# A nanobody interface on a Maricaulis Rap1a domain protein

A lone cysteine lay among the helices of the binding site on the target, a Rap1a immunity protein domain-containing protein from Maricaulis. The binder was a 117-residue nanobody. All structures and binding outcomes described here were computed, and none was measured.

Target sequence: MPAPALLASLLFVQPVTAGFSEDPAQASIWLQQACRIQQVGYSGGVPVDHTEFCTCFDRNLREASTDDVYRVFALGSQGAVREQGLIEDWESARDTAAAEAGAMAPEVQASFTTILQSSLMACMNFSFQGE

Starting nanobody: QVQLAESGGGLVQPGGSLRLSCSASGGISSIISMGWYRQAPGKQRELVASILLFVGSITNYADSVKGRFTISRDNVEKRVYLEMNNLKPEDTAVYYCNALQLFRLYWGQGTQVTVSS

Here is the predicted structure of the unmutated complex.
């Protein structure tokens, strides 16, 4: 009978959150690596060719964002690059970013487009174009 | 990568209405937001409206169009609409669809909207 059901219930209790690092320095590493991967896909070259653009973008994004918004972008970046990223479970990173973003005030969510667009535009002078 | 296809522009009298449509194809799973910008002759391109696709359907509007323009999305596809009501001559511009990925912007070819008697 279900004597193990009590133990099974305890085994089904997941940690409240399967945490990703909350250190902004780690978020910066995630963002810049994902940026370099994506830029190779857009413009060619190899990841190191995109270091200047991606460093500029990360700096601008970090300066324009609160820590929680910046974290959403960093975790979302791992979902964007999927298996190529640094987080092995990129699906959990993507879903965590979406959940954290959705819990923010509507005005904060509305600012995502402006923050991202201005950060990209500020760094256009550093763009690499390959063949 | 992402390709954008716009439609719905044209000539309309003041007070009239138009509906613009934009669809995104290609690598669309990573699009954060879509929106509309416009550029009148001799002016800089300016935001008209944007909608967040990543989470929810949070919208943003330029002050000059609030209450007159509505951006909306197809629930299934990366397609957005701009419903433009009570159009004024100052709304005359080329309207560009825009898609924003985390690390890149994409632009459509533009569609002309002309508001004239």
């Amino acid at each position: 009978m279900p004597a193990p059901a009590l133990l099974a219930s305890l085994l089904f209790v997941q940690p409240v959150t399967a945490g990703f690092s909350e250190d902004p320095a780690q978020a910066s590493i995630w963002l810049q690596q994902a940026c370099r991967i994506q830029q190779v896909g857009y413009s060619g070259g190899v990841p190191v060719d995109h270091t200047e653009f991606c460093t500029c973008f990360d700096r601008n994004l970090r300066e324009a964002s609160t820590d929680d918004v910046y974290r959403v972008f960093a975790l979302g970046s791992q979902g964007a690059v999927r298996e190529q990223g640094l987080i092995e479970d990129w699906e959990s990173a993507r879903d965590t970013a979406a959940a954290e973003a959705g819990a923010m005030a509507p005005e904060v969510q509305a600012s995502f487009t402006t923050i991202l667009q201005s950060s990209l535009m500020a760094c256009m002078n550093f763009s690499f174009q390959g063949e | 990568q992402v390709q954008l296809a716009e439609s719905g522009g044209g000539l309309v009298q003041p007070g009239g209405s138009l509906r613009l449509s934009c669809s995104a194809s290609g690598g669309i799973s990573s699009i954060i937001s879509m929106g509309w910008y416009r550029q009148a002759p001799g002016k800089q391109r300016e935001l008209v409206a944007s909608i967040l696709l990543f989470v929810g359907s949070i919208t943003n509007y330029a002050d000059s169009v609030k209450g007159r323009f509505t951006i909306s999305r197809d629930n299934v596809e990366k397609r957005v609409y701009l419903e433009m009501n009570n159009l004024k001559p100052e709304d005359t511009a080329v309207y560009y669809c825009n898609a924003l990925q985390l690390f890149r912007l994409y632009w459509g070819q533009g569609t002309q909207v002309t508001v004239s008697s």

Numbering is sequential along each chain and follows no antibody scheme. Residues are the binder's unless assigned to the target. Each variant was built on the running best and replaced it only if it did better.

## CDR3 and CDR2 against the helices

V55->N/F103->Q made the nanobody's predicted binding far worse. In CDR3, F103 had filled a pocket formed by target L31, A34, C35, Q38, F57 and S77. Glutamine kept the backbone hydrogen bond to target Q39 but packed against only target C35 and F57. In CDR2, N55 lost valine's contacts with target A98, A101 and G102. Both changes replaced hydrophobic packing with a polar amide, so either could have been costly.

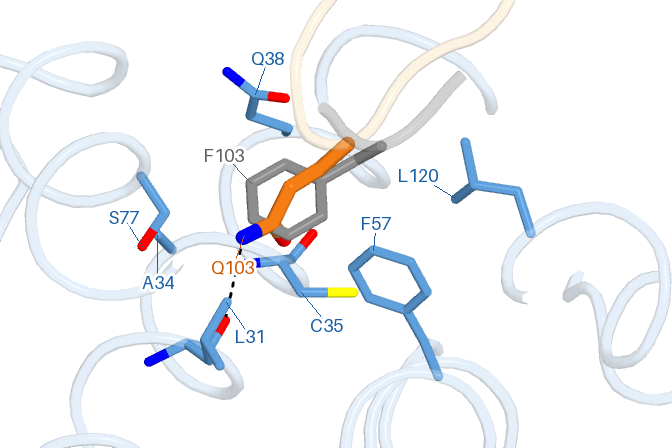
F103->Q near target L31, C35 and F57, with the old side chain gray, the new one orange and target residues blue. Each close-up shows one of several predicted models, with close polar atoms joined by dashes; a bond that most other predictions lack is treated as absent in the text.

The L52->M variant was predicted to perform worse than the running best. This CDR2 leucine had rested against target Q109 and F112. Methionine retained only the latter, and nearby F54 and V55 lost some packing, suggesting that a branched side chain fitted better than a flexible one.

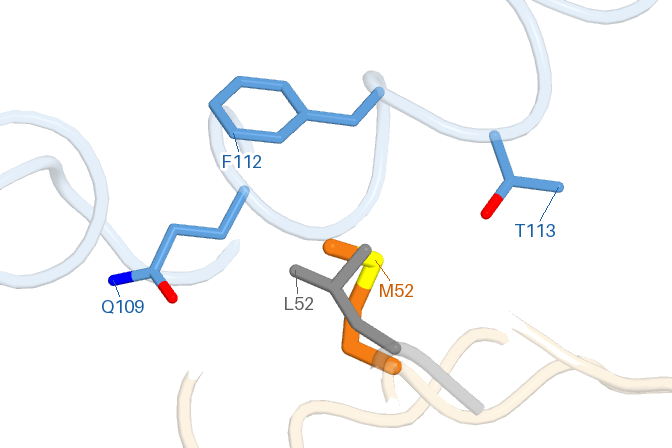
L52->M beside target Q109, F112 and T113.

After S33->A/F103->Y, predicted affinity was far lower. The variant could not be placed reliably, leaving its contacts unknown. Alanine removed the CDR1 hydroxyl that had hydrogen-bonded to target T113, while tyrosine added one that the largely nonpolar pocket may not have accommodated.

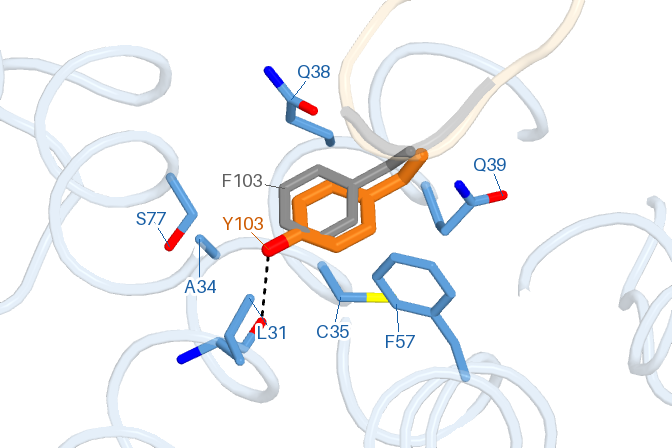
F103->Y with target L31, C35, Q38 and F57.

The I58->V/L102->I variant was a stronger predicted binder and became the running best. In CDR2, the smaller V58 still met target P106, Q109 and A110. In CDR3, I102 kept target S77 but lost target F73 and L116. These contacts did not explain the gain, and neither change was tested alone.

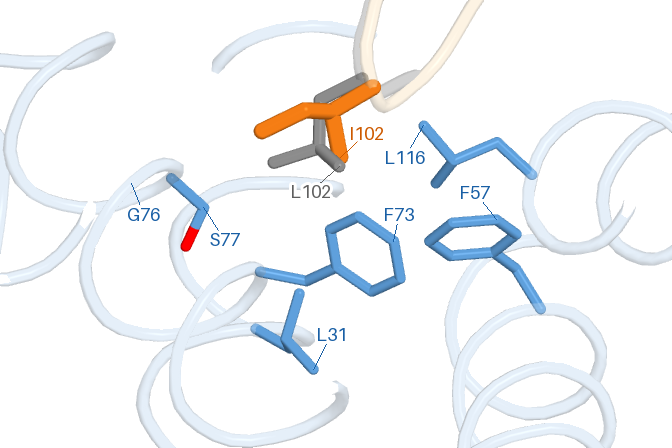
L102->I near target F73, G76, S77 and L116.

The V55->I change left predicted affinity about the same and was not kept. Isoleucine preserved packing against target A98 and A101 and reached target Q109, while F54 exchanged target A97 for target F112. There was apparently room for an extra carbon, but little benefit.

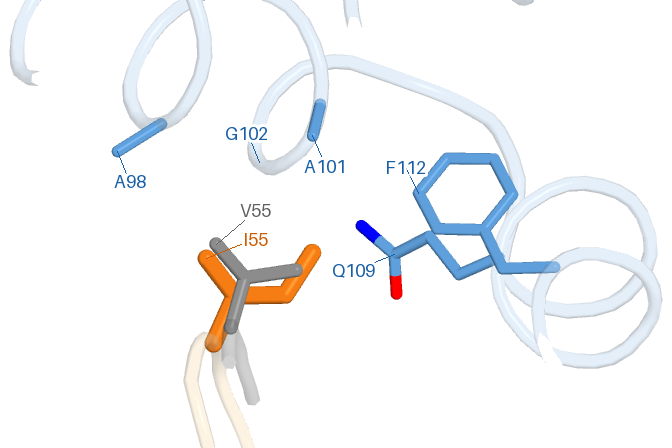
V55->I beside target A98, A101 and Q109.

With L105->A, the computed outcome was an improvement, and the change was carried forward. This CDR3 leucine had lain against target Q117, L120 and M121, whereas alanine only grazed the first two. Q1 also lost contact with target Y42. The leucine may have crowded this helix, although the contacts alone gave no reason for the gain.

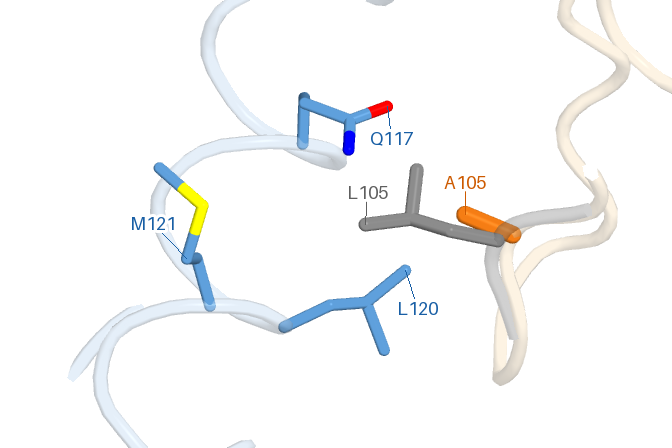
L105->A opposite target Q117, L120 and M121.

## The surface around target T113 and Q117

S33->L/L100->Y made modelled binding far worse. L33 touched target T113 but could not form serine's hydrogen bond. In CDR3, Y100 kept leucine's contacts with target T113 and Q117, added target L116 and L120, and hydrogen-bonded to target Q117. The lost serine bond, or the added bulk at either position, may have outweighed these new contacts.

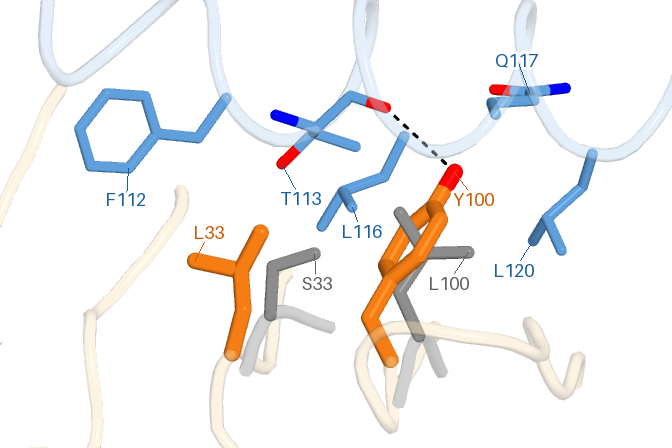
S33->L/L100->Y against target T113, L116, Q117 and L120.

The F54->V/N98->L variant outperformed the running best in the prediction and replaced it. In CDR2, V54 gave up the ring's contacts with target A98 and A101, and V55 also lost target A98. In CDR3, L98 packed against target Q117, which asparagine had only brushed, and framework L47 gained target T114. Closer packing along this helix plausibly outweighed the CDR2 losses, though the two changes were not separated.

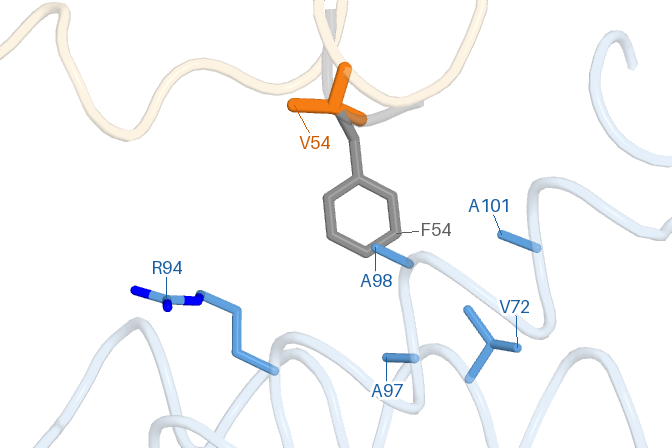
F54->V near target A97, A98 and A101.

After L52->Q/V58->Q, expected affinity was far lower. No dependable binding geometry emerged. L52 and V58 had together covered target Q109, A110 and F112, and two polar, flexible glutamines probably suited that patch poorly.

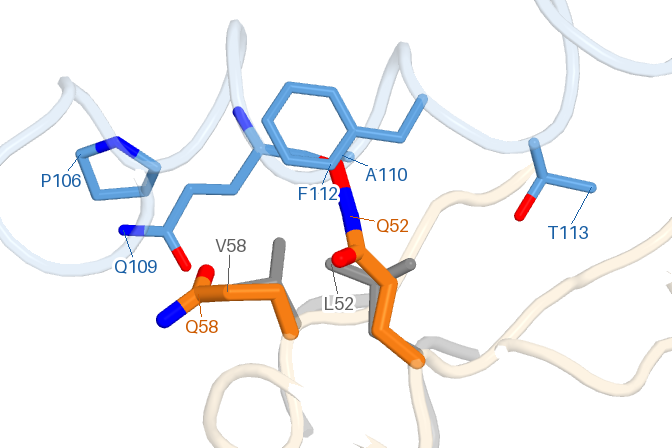
L52->Q/V58->Q with target P106, Q109, A110 and F112.

The L98->F/L100->R variant was a weaker predicted binder than the running best. F98 met target T113 instead of target Q117. R100 kept leucine's contacts with target T113, L116 and Q117 and added a hydrogen bond to the last. S33, however, lost its packing against target T113, suggesting that the larger side chains disturbed a close fit.

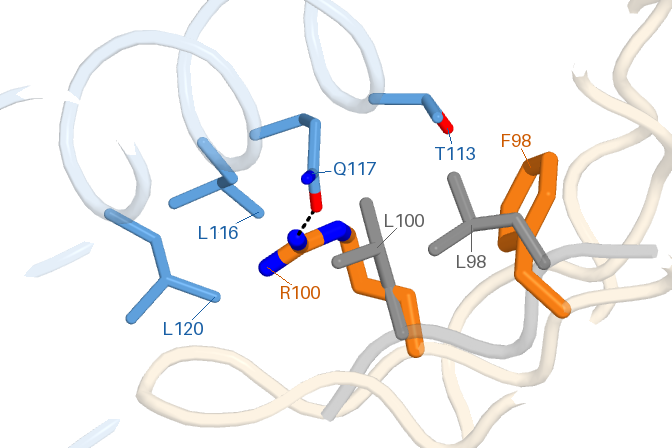
L98->F/L100->R against target T113, L116 and Q117.

## The pocket and the CDR2 contacts

The S33->V/F103->P changes severely compromised predicted affinity, and the variant's placement was uncertain. Valine lacked the hydroxyl that had bonded to target T113. Proline could hardly fill the phenylalanine's pocket, and it may also have distorted the backbone that had bonded to target Q39.

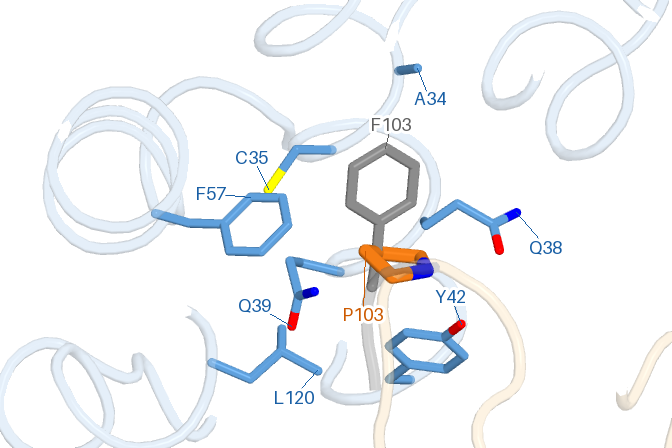
F103->P, laid onto the earlier design's pose, with target C35, Q38, Q39 and F57.

With L52->N/Y106->K, the computed outcome was a steep decline. N52 only skimmed target Q109 and F112, where leucine had packed, and K106 in CDR3 lost a marginal contact with target Y42. L47 and W107 also parted from target T114 and Q117, respectively. The earlier results at position 52 pointed to the loss of leucine, although lysine may have contributed.

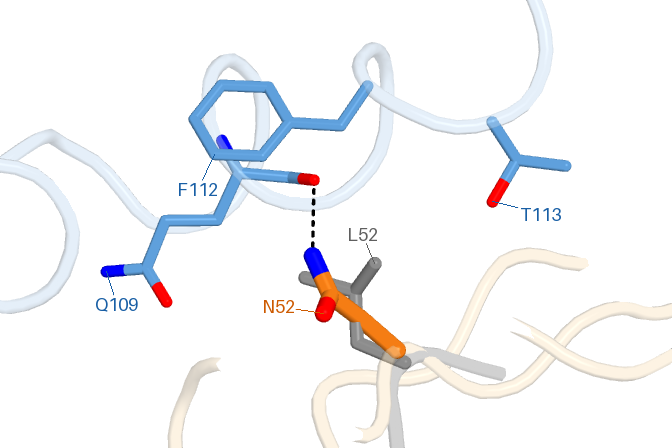
L52->N beside target Q109, F112 and T113.

S50->N/I102->T made predicted binding far worse. In CDR2, N50 kept serine's packing against target T113 and added a hydrogen bond to it. T102 lost isoleucine's contacts with target G76 and S77 and only grazed target F57, L116 and L120. Reduced hydrophobic packing beside the pocket was a plausible cause, but the asparagine could not be excluded.

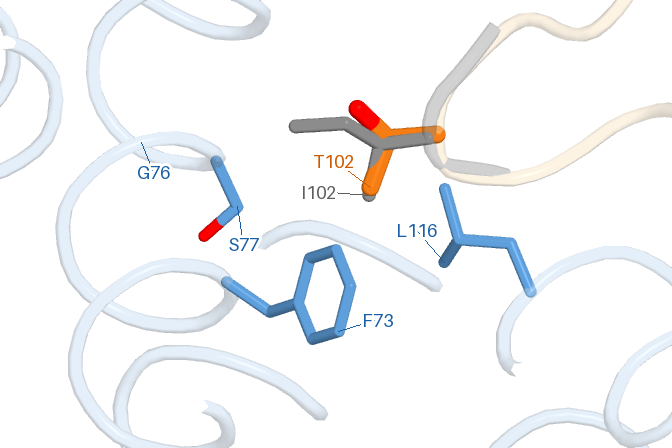
I102->T near target F73, G76, S77 and L116.

The L98->N/I102->L variant, which restored two starting residues, was predicted to perform worse than the running best. N98 hydrogen-bonded to target Q117 in place of packing against it, and L102 traded target G76 for target L116. L47 lost target T114, and N60 lost its hydrogen bond to the backbone of target A110. The result agreed with the earlier gains without showing which position mattered more.

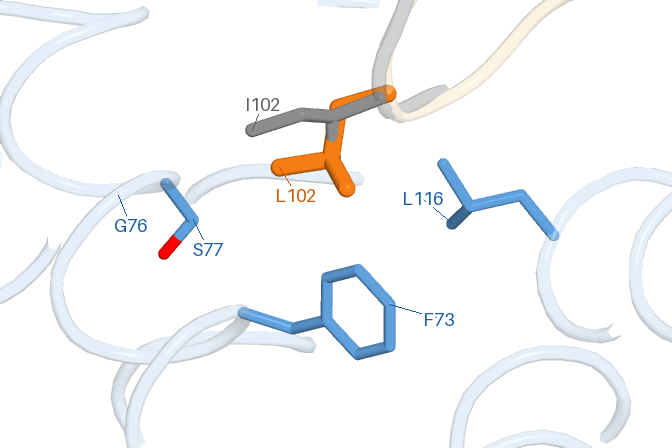
I102->L near target F73, G76, S77 and L116.

## The rim of the interface

After Y106->F, predicted affinity was about the same, and tyrosine was retained. Its glancing contact with target Y42 disappeared in the variant, while Q101 gained packing against that residue. The hydroxyl appeared to contribute little.

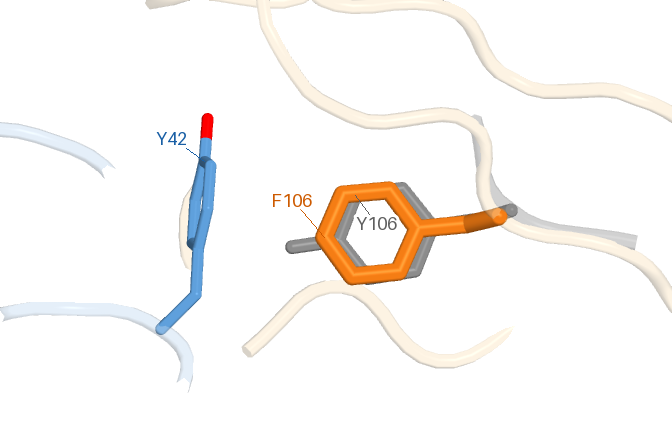
Y106->F near target Y42.

The T59->Q variant was a roughly equivalent binder in the prediction and was not adopted. Threonine and glutamine at this CDR2 position both made only faint contact with target A110, consistent with a peripheral role.

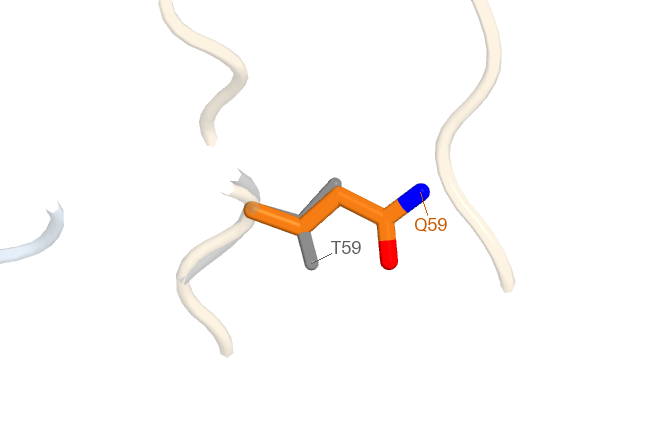
T59->Q, with no target residue close enough to be drawn.

## The interface as a whole

The overall best design carried F54->V/I58->V/N98->L/L102->I/L105->A. It was predicted to bind far better than the starting nanobody, and its interface was modelled with confidence.

Final sequence: QVQLAESGGGLVQPGGSLRLSCSASGGISSIISMGWYRQAPGKQRELVASILLVVGSVTNYADSVKGRFTISRDNVEKRVYLEMNNLKPEDTAVYYCLALQIFRAYWGQGTQVTVSS

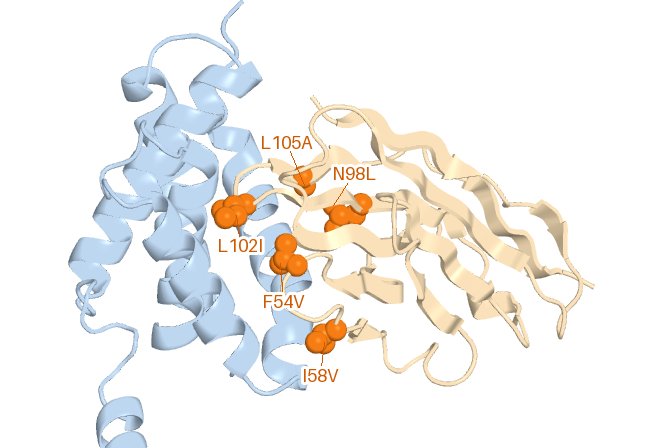
The final complex, with the target pale blue, the binder pale orange and side chains that differ from the start as orange spheres.

The predictions favored F103 in the pocket around target C35 and F57, L52 against target Q109 and F112, and a small hydroxyl-bearing S33 at target T113. Every variant that replaced one of these fared worse, although only position 52 was tested alone. Hydrogen bonds from Y37 to target Q117 and from Q101 to target Y42 were present in both the starting and final designs.

Elsewhere, the predictions favored compact aliphatic side chains: V58 near target A110, L98 and L100 at target Q117, and I102 at target G76 and S77, all inferred from paired changes. Alanine was preferred to leucine at position 105. The results argued against polar replacements for the hydrophobic contacts and against extra bulk along the target helix from T113 to M121, even where it brought a new hydrogen bond.